Mutating a nanobody against a DUF7683 protein

A tyrosine on a strand, flanked by acidic side chains and a stretch of hydrophobic ones, is the landmark of this site on a DUF7683 domain-containing protein from Nocardiaceae. The binder was a nanobody (VHH) of 116 residues. All structures and outcomes described here came from prediction, and none from experiment.

The target sequence, possibly one domain of the protein: MNYLEAYDKKTGILVVEYPLHNVELTALKKMLGIDEGIEIYGCDVSPTQAATLGEYINKPFQVDETCDYQIGFHRE

The starting nanobody: QLQLVESGGGLVQAGGSLRLSCTASGSAKGMGWFRQGPGKEREFVAYIIWKRDRTYYADSVKGRFTISRDNAKNTLYLQMNSLKSEDTAVYYCAAQALDSSVDLVWGKGTRVTVSS

This is the structural model for those sequences.
Amino acid sequence: MNYLEAYDKKTGILVVEYPLHNVELTALKKMLGIDEGIEIYGCDVSPTQAATLGEYINKPFQVDETCDYQIGFHRE
Amino acid sequence: QLQLVESGGGLVQAGGSLRLSCTASGSAKGMGWFRQGPGKEREFVAYIIWKRDRTYYADSVKGRFTISRDNAKNTLYLQMNSLKSEDTAVYYCAAQALDSSVDLVWGKGTRVTVSS
Repeated sequence: MNYLEAYDKKTGILVVEYPLHNVELTALKKMLGIDEGIEIYGCDVSPTQAATLGEYINKPFQVDETCDYQIGFHRE
Repeated sequence: QLQLVESGGGLVQAGGSLRLSCTASGSAKGMGWFRQGPGKEREFVAYIIWKRDRTYYADSVKGRFTISRDNAKNTLYLQMNSLKSEDTAVYYCAAQALDSSVDLVWGKGTRVTVSS
């Protein structure tokens, strides 16, 4: 499962993970401007890119200015 | 459950140095240090995002403390230089496990006393 991860800007501690539903890895790379051969995980996500990913989060989402964002992956 | 074992605490004179270690029983998303001084609440000291080797520091310790890691040993270090009496505290290792939880797992702590 792919996640939008939010990290506290001051401490670097992971605050929340948002599952990204109904979006494949290829589409994520295209939205983030990342070439197909480049690893996406651990890459910084801009506030504008994070807002765009909100439509793949199955609940209300607003960009939190106190956080930095990244794409993460883990199996359930 | 992820387990954390701290070591390296002790008595040191102001201006001195001390190195803390924390060994984890498994992998973590990130690891760091918090401390609790006499009559104070537990406070953030330093943190490292494990995969990216990205470090964060509380303002009170910037320039004096350095957090680092050894991936092969699952071990976190805190190098503390130019110690002050205000640094006297129990230092706790903390980590976020690789599962989907954002919760911190805590060690039992190691005591650091800085004498004048």

Numbering is sequential along each chain and follows no antibody scheme, and residues belong to the binder unless marked as the target's. At the start, I49 lay against the landmark, target Y7, while F34, F44, Y47 and Y56 covered the target loop from T11 to I13. Q96 hydrogen-bonded to the backbone of target L14, and V102 rested on target L14 and V15. K29 formed a salt bridge with target E17, as R52 and R54 did with target D44. Each variant was made from the running best, initially this design.

1. Mutating K to R at position 29, I to L at position 49 and K to N at position 51 was predicted to improve binding. R29 kept the lysine's contacts with target L14 and E17, adding a salt bridge to target E5 and a hydrogen bond to target H74. L49 still met target Y7, position 51 had no stable partner, and V102 gained target V16. Arginine's broad charged group may suit the paired glutamates, though no mutation was tested alone. This became the running best.

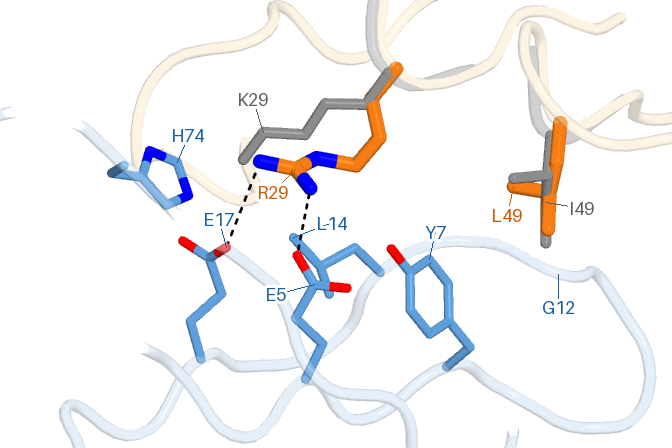
K to R at position 29 and I to L at position 49, with old side chains gray, new ones orange and target residues, including E5, Y7 and E17, blue. The close-ups each come from a single predicted structure, whose polar contacts are dashed; the text follows the consensus of the predictions, so the two can differ.

2. With R to H at position 29 and Q to M at position 96, the variant was predicted to bind far worse. It could not be placed reliably on the target, so its contacts were unknown. Histidine is short and mostly uncharged, and methionine cannot reproduce glutamine's hydrogen bond to the target L14 backbone, so either could have been responsible. Neither was kept.

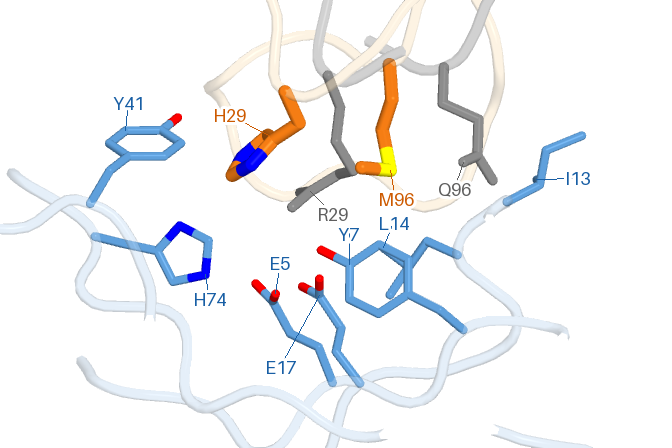
R to H at position 29 and Q to M at position 96, with target E5, L14 and E17.

3. Changing R to G at position 52 and V to P at position 102 was expected to reduce affinity. Glycine gave up the hydrogen bond that R52 made to target Q70 in the running best. Proline held target L14 and V15 but lost target V16. R54 regained its salt bridge to target D44, apparently too little compensation, and variant 1 stayed the running best.

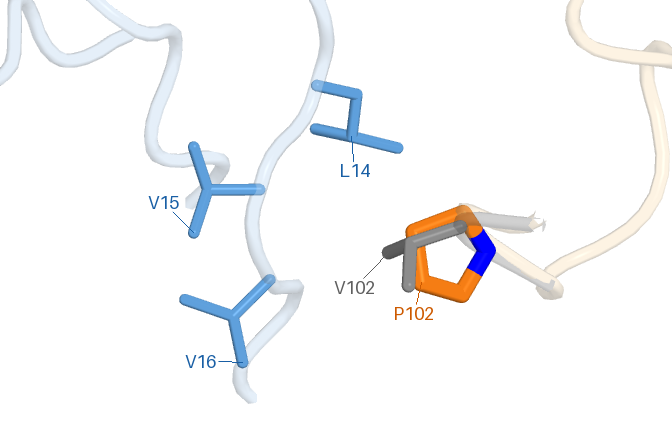
V to P at position 102, beside target L14, V15 and V16.

4. The combination of L to D at position 49, R to F at position 52 and Y to K at position 56 gave a poorer predicted binder. D49 only grazed target Y7, F52 traded the bond to target Q70 for contact with target G42, and K56 left target G12 while bonding to the target K9 backbone. R54 gained target D44 and L104 gained target I13, but putting charges where nonpolar surfaces had met may have cost more. The variant was dropped.

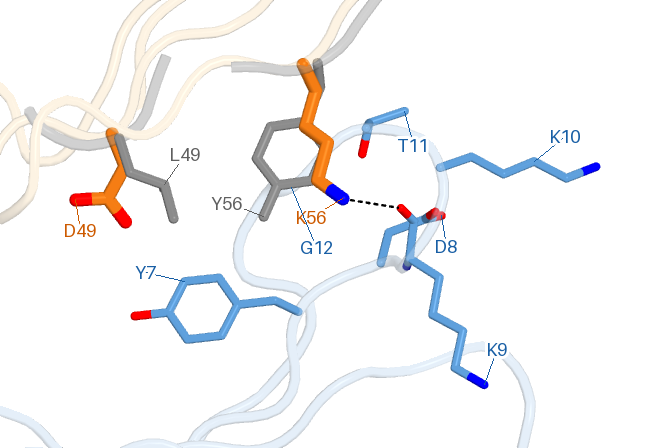
Y to K at position 56 and L to D at position 49, with target Y7, K9, T11 and G12.

5. Together, R to K at position 29, L to I at position 49 and R to G at position 52 were predicted to weaken binding. K29 lacked arginine's links to target E5 and H74, I49 slipped off target Y7, and G52 could not reach target Q70. These losses probably outweighed the returning salt bridge between R54 and target D44. The running best was unchanged.

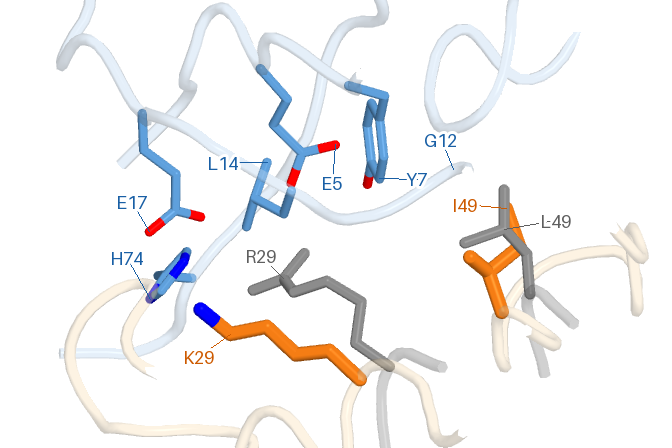
R to K at position 29 and L to I at position 49, near target E5, Y7, E17 and H74.

6. Mutating L to M at position 49 and R to K at position 52 was expected to enhance affinity. Flexible methionine lay against target G12 as well as target Y7. Where arginine had hydrogen-bonded to target Q70, lysine rested against that residue, bonded to the target G42 backbone and formed a salt bridge with target D44, which R54 also engaged. Lysine's compact charged tip may fit this acidic loop more neatly. Both mutations were carried forward.

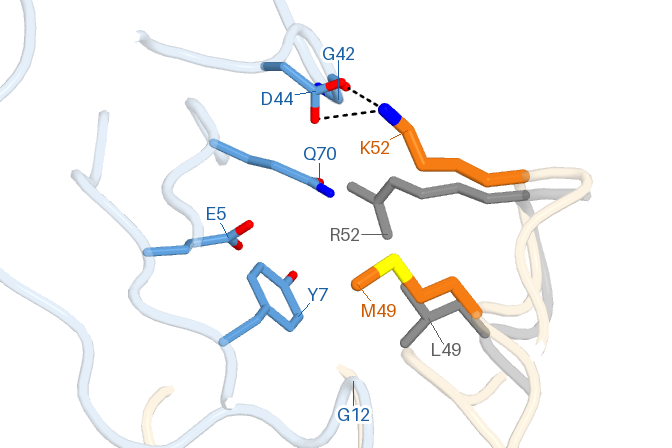
R to K at position 52 and L to M at position 49, with target Y7, G12, G42, D44 and Q70.

7. After M to L at position 49 and A to S at position 97, predicted binding was about the same. Leucine kept target Y7 and lost target G12, while position 97 made no lasting contact with either side chain. This suggested that methionine's extra reach was not essential. Variant 6 remained the running best.

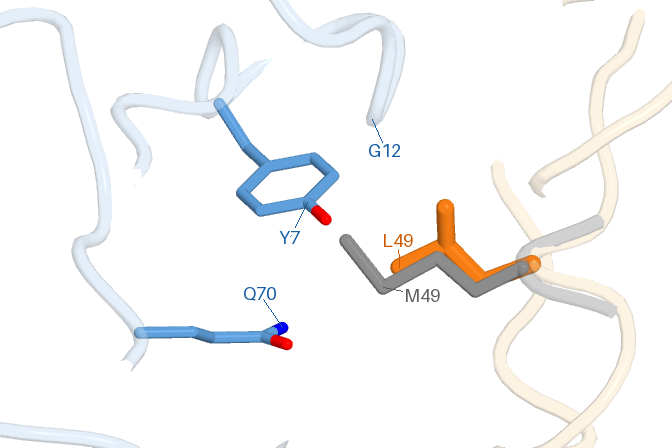
M to L at position 49, near target Y7, G12 and Q70.

8. The variant with W to F at position 50 and S to T at position 100 was a better predicted binder. Direct contacts did not explain this: position 50 had no stable partner before or after, and position 100 only brushed the target. However, N51 gained a hydrogen bond to target Q70, so the nanobody's loop may have settled differently. This became the running best.

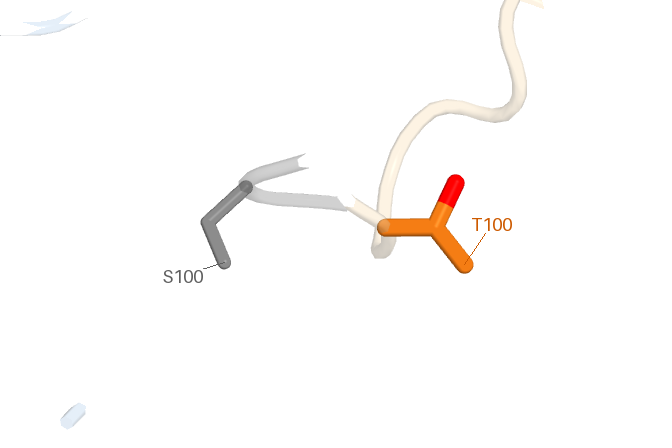
S to T at position 100, with the old binder laid onto the new pose and no target residue close enough to draw.

9. Changing N to S at position 51, V to P at position 102 and D to E at position 103 was predicted to impair binding. The shorter serine lost the bond to target Q70, proline again let go of target V16, and R54 parted from target D44. Position 103 remained without a firm contact. Proline's rigid ring may sit poorly along the target strand, though its share was not isolated. None of the mutations was kept.

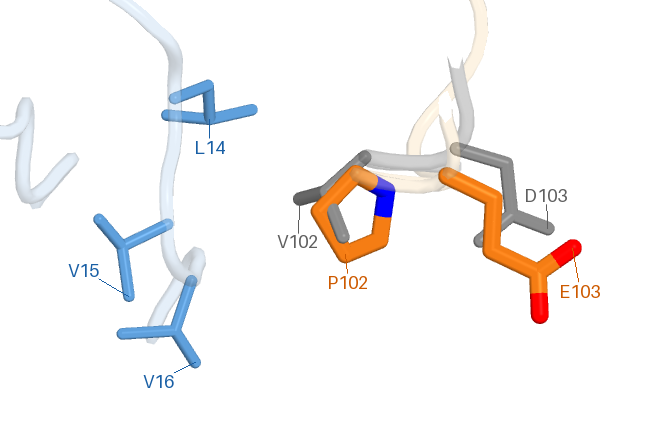
V to P at position 102 and D to E at position 103, with target L14, V15 and V16.

10. With R to T at position 29 and V to Q at position 102, the nanobody was predicted to bind worse. In the running best, R29 bridged target E5 and E17, hydrogen-bonded to target Y7 and leaned on target L14, and threonine did none of this. Polar Q102 kept only target L14 from valine's hydrophobic patch. Both losses plausibly mattered, despite a new contact between L104 and target I13, and the variant was set aside.

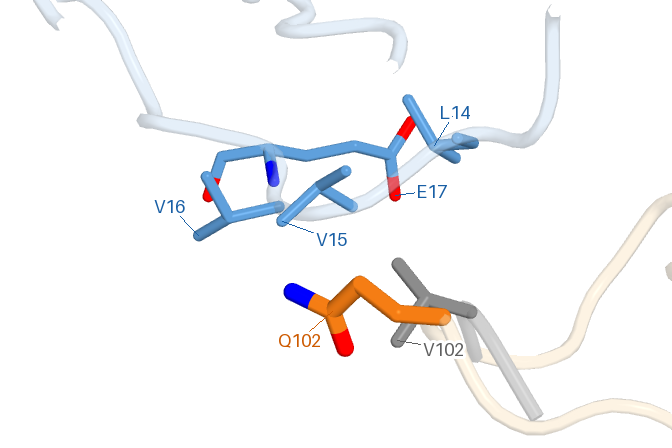
V to Q at position 102, alongside target L14, V15, V16 and E17.

11. Mutating R to G at position 29 and Y to T at position 47 was expected to reduce affinity sharply. Glycine removed all of arginine's contacts. T47 kept target I13 and bonded to the target T11 backbone, but no longer covered target G12. K52 also lost its bond to target G42, and R54 its bridge to target D44, suggesting that the disturbance spread across the interface. Variant 8 stayed the running best.

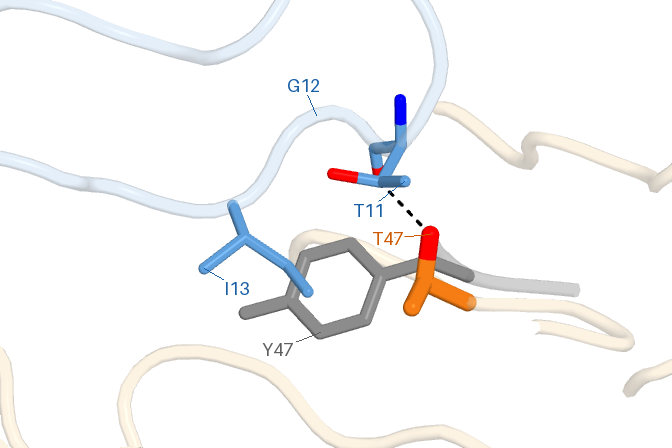
Y to T at position 47, beside target T11, G12 and I13.

12. Changing N to H at position 51 and V to F at position 102 left predicted affinity essentially unchanged. H51 preserved the bond to target Q70 and added contact with target Y7, F102 spread over target L14, V16 and E17, and L104 met target I13. Meanwhile R29 lost its links to target Y7 and E17, and K52 its bridge to target D44. Added packing seemed to balance lost polar contacts, and the mutations were not adopted.

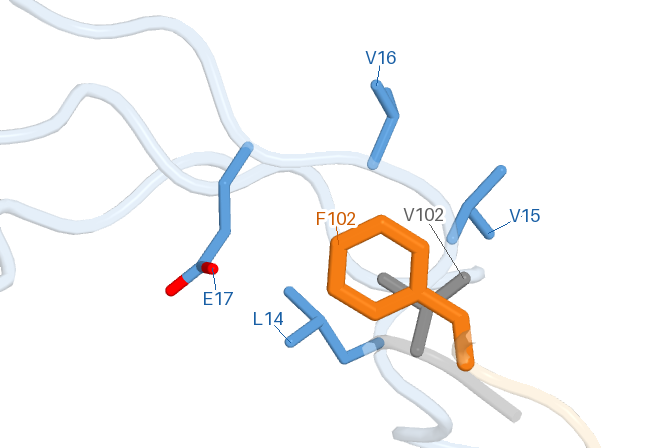
V to F at position 102, with target L14, V15, V16 and E17.

13. The pairing of Y to E at position 47 and L to V at position 104 made a far poorer predicted binder. No dependable model of the complex emerged. Y47 had covered target G12 and I13, whereas L104 had only skimmed the latter, so replacing the ring with a charge was the likelier cause. The variant was discarded.

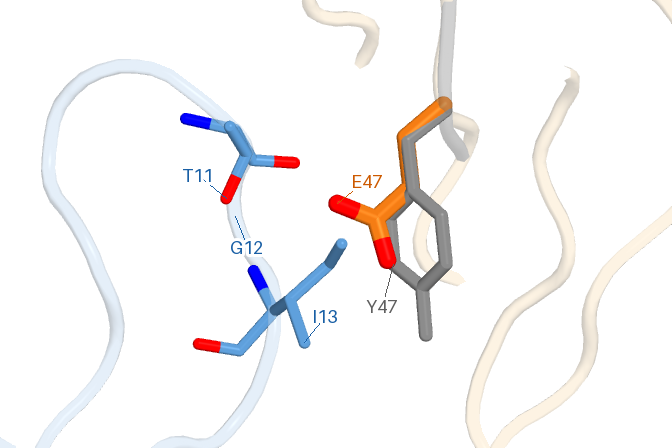
Y to E at position 47, with the variant laid onto the earlier design's pose beside target T11, G12 and I13.

14. Mutating R to K at position 29 and K to G at position 52 was predicted to weaken binding greatly. K29 held target E5 and L14 but lost target E17 and Y7, so keeping the charge did not keep the network. G52 abandoned target G42 and D44. Although N51 picked up the target G42 backbone, thinning the contacts at both acidic patches probably cost much more. Neither mutation was retained.

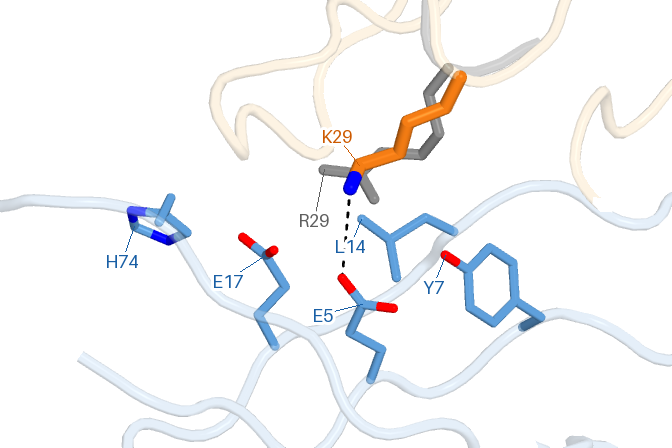
R to K at position 29, among target E5, Y7, L14, E17 and H74.

15. A variant carrying M to Q at position 49 and V to P at position 102 was predicted to bind worse. Glutamine preserved methionine's contacts with target Y7 and G12 and added a hydrogen bond to the latter's backbone. Proline once more lost target V16. That recurring loss was a plausible cause, though burying a polar amide can also carry a cost. The running best stood.

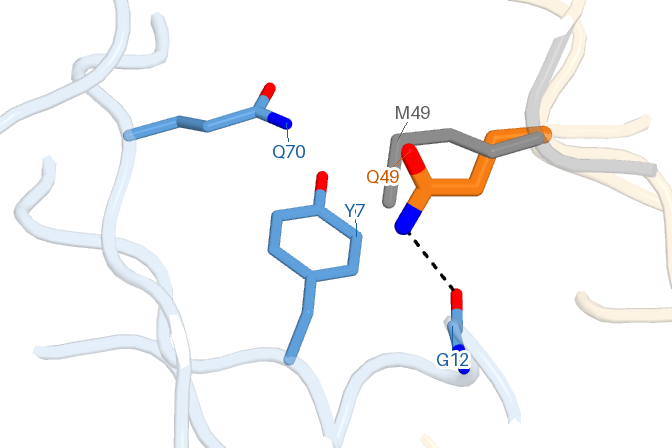
M to Q at position 49, near target Y7, G12 and Q70.

16. Combining R to K at position 29, N to S at position 51 and K to G at position 52 was predicted to impair binding. K29 kept target E17 and L14 but not target E5 or Y7, G52 lost target G42 and D44, and M49 left target G12. This time S51 maintained the bond to target Q70. The setback was smaller than in variant 14, which differed only at position 51, so serine did not appear harmful in every setting. Variant 8 remained the running best.

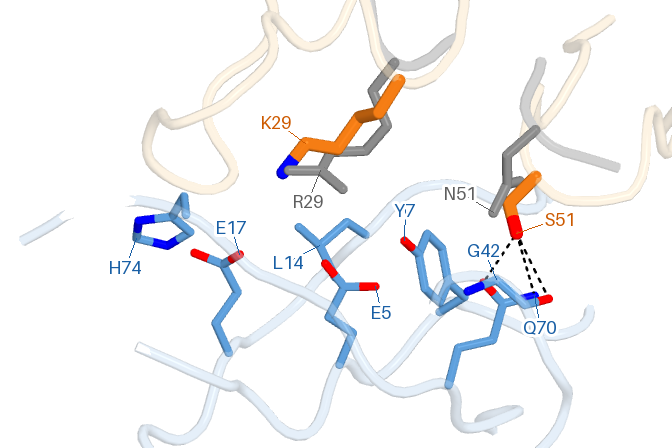
R to K at position 29 and N to S at position 51, with target E5, E17, G42 and Q70.

17. Changing Y to Q at position 56 and Q to M at position 96 was expected to reduce affinity severely. The variant's placement was too uncertain to assign contacts. Y56 had lain across target K10, T11 and G12, while Q96 had met target I13 and L14 and bonded to the latter's backbone. Variant 2 shared M96 and fared similarly, hinting that this hydrogen bond helped position the nanobody. Both mutations were dropped.

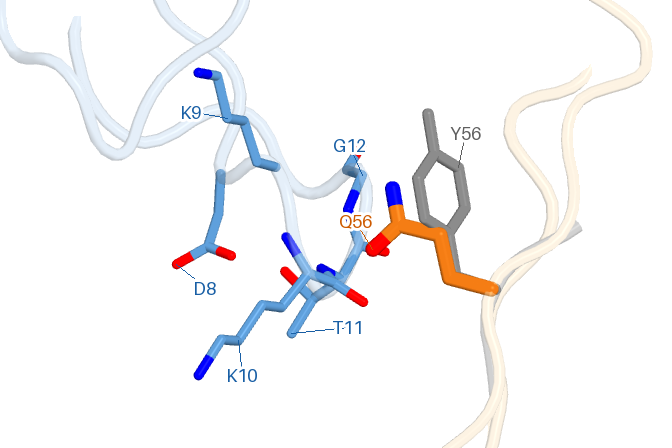
Y to Q at position 56, with the variant laid onto the earlier design's pose near target K10, T11 and G12.

18. With Y to L at position 47 and Y to F at position 56, the design was predicted to bind much worse. L47 kept target G12 but lost target I13, whereas F56 retained tyrosine's contacts and added target K9. R29 also drew away from target L14 and E17. Hydrophobicity alone may not replace the broad ring at position 47, although the missing hydroxyl at position 56 could have contributed. The variant was not kept.

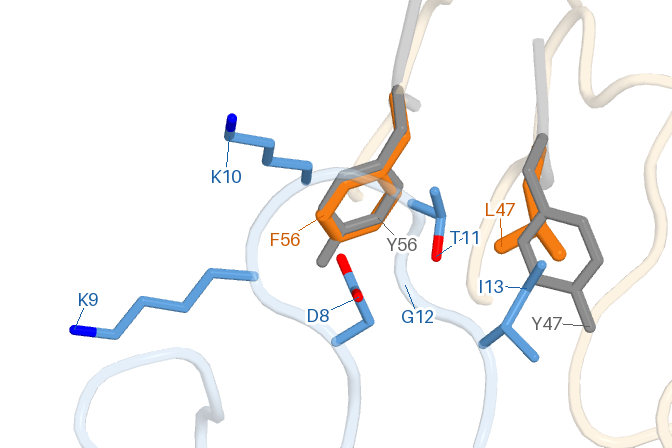
Y to F at position 56 and Y to L at position 47, along target residues D8 to I13.

19. Mutating M to Y at position 49 and L to S at position 98 produced a much poorer predicted binder. Y49 lay against target Y7 and Q70 and hydrogen-bonded to both, but it left target G12, and N51 lost its own bond to target Q70. S98 gave up a faint contact with target H74. The contacts did not readily explain so large a drop, though the bulky ring may have crowded its neighbours. The running best did not change.

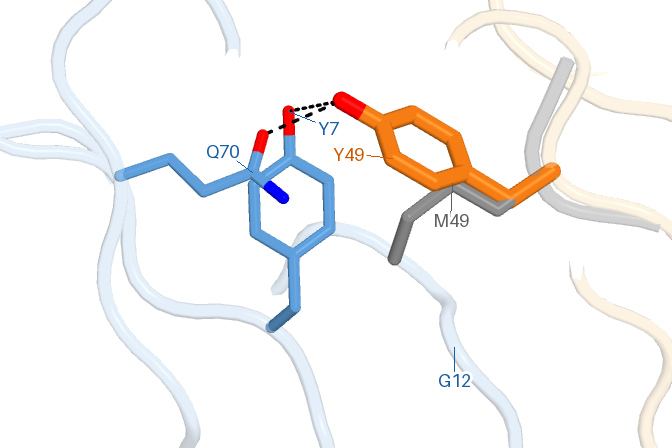
M to Y at position 49, with target Y7, G12 and Q70.

The best design overall was variant 8, which was predicted to bind far better than the starting nanobody. It carried the new residues R29, M49, F50, N51, K52 and T100.

Its sequence: QLQLVESGGGLVQAGGSLRLSCTASGSARGMGWFRQGPGKEREFVAYIMFNKDRTYYADSVKGRFTISRDNAKNTLYLQMNSLKSEDTAVYYCAAQALDTSVDLVWGKGTRVTVSS

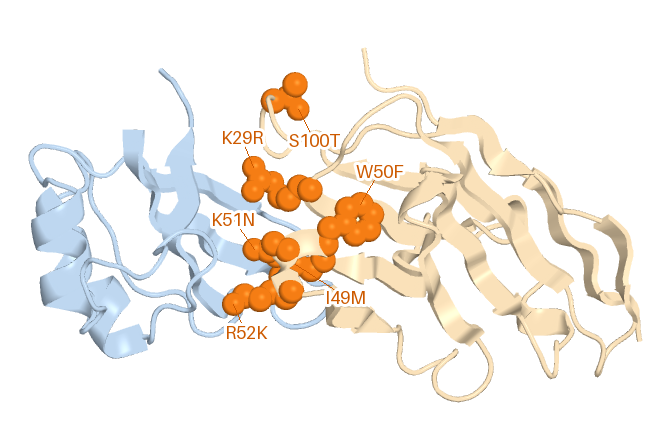
The whole final complex, with the target pale blue, the binder pale orange and side chains that differ from the start as orange spheres.

Because mutations always came in groups, the preferences of single positions remain inferences. The predictions favored positive charge at both acidic patches: arginine at position 29 to span target E5 and E17, and lysine at position 52, supported by R54, at target D44. They favored an aromatic cover for the target loop from K10 to I13, supplied by F34, F44, Y47 and Y56, and glutamine at position 96 to bond with the target L14 backbone. Methionine or leucine suited position 49 against target Y7, and valine or phenylalanine suited position 102 along target L14 to V16. Asparagine or histidine at position 51 could bond to target Q70, while F50 and T100 helped as a pair without firm contacts of their own.

The predictions disfavored variants that replaced R29, Y47, Y56 or Q96, or that put glycine at position 52, proline or glutamine at position 102, or aspartate, glutamine or tyrosine at position 49. A new hydrogen bond did not rescue predicted binding when the same variant gave up established packing or salt bridges.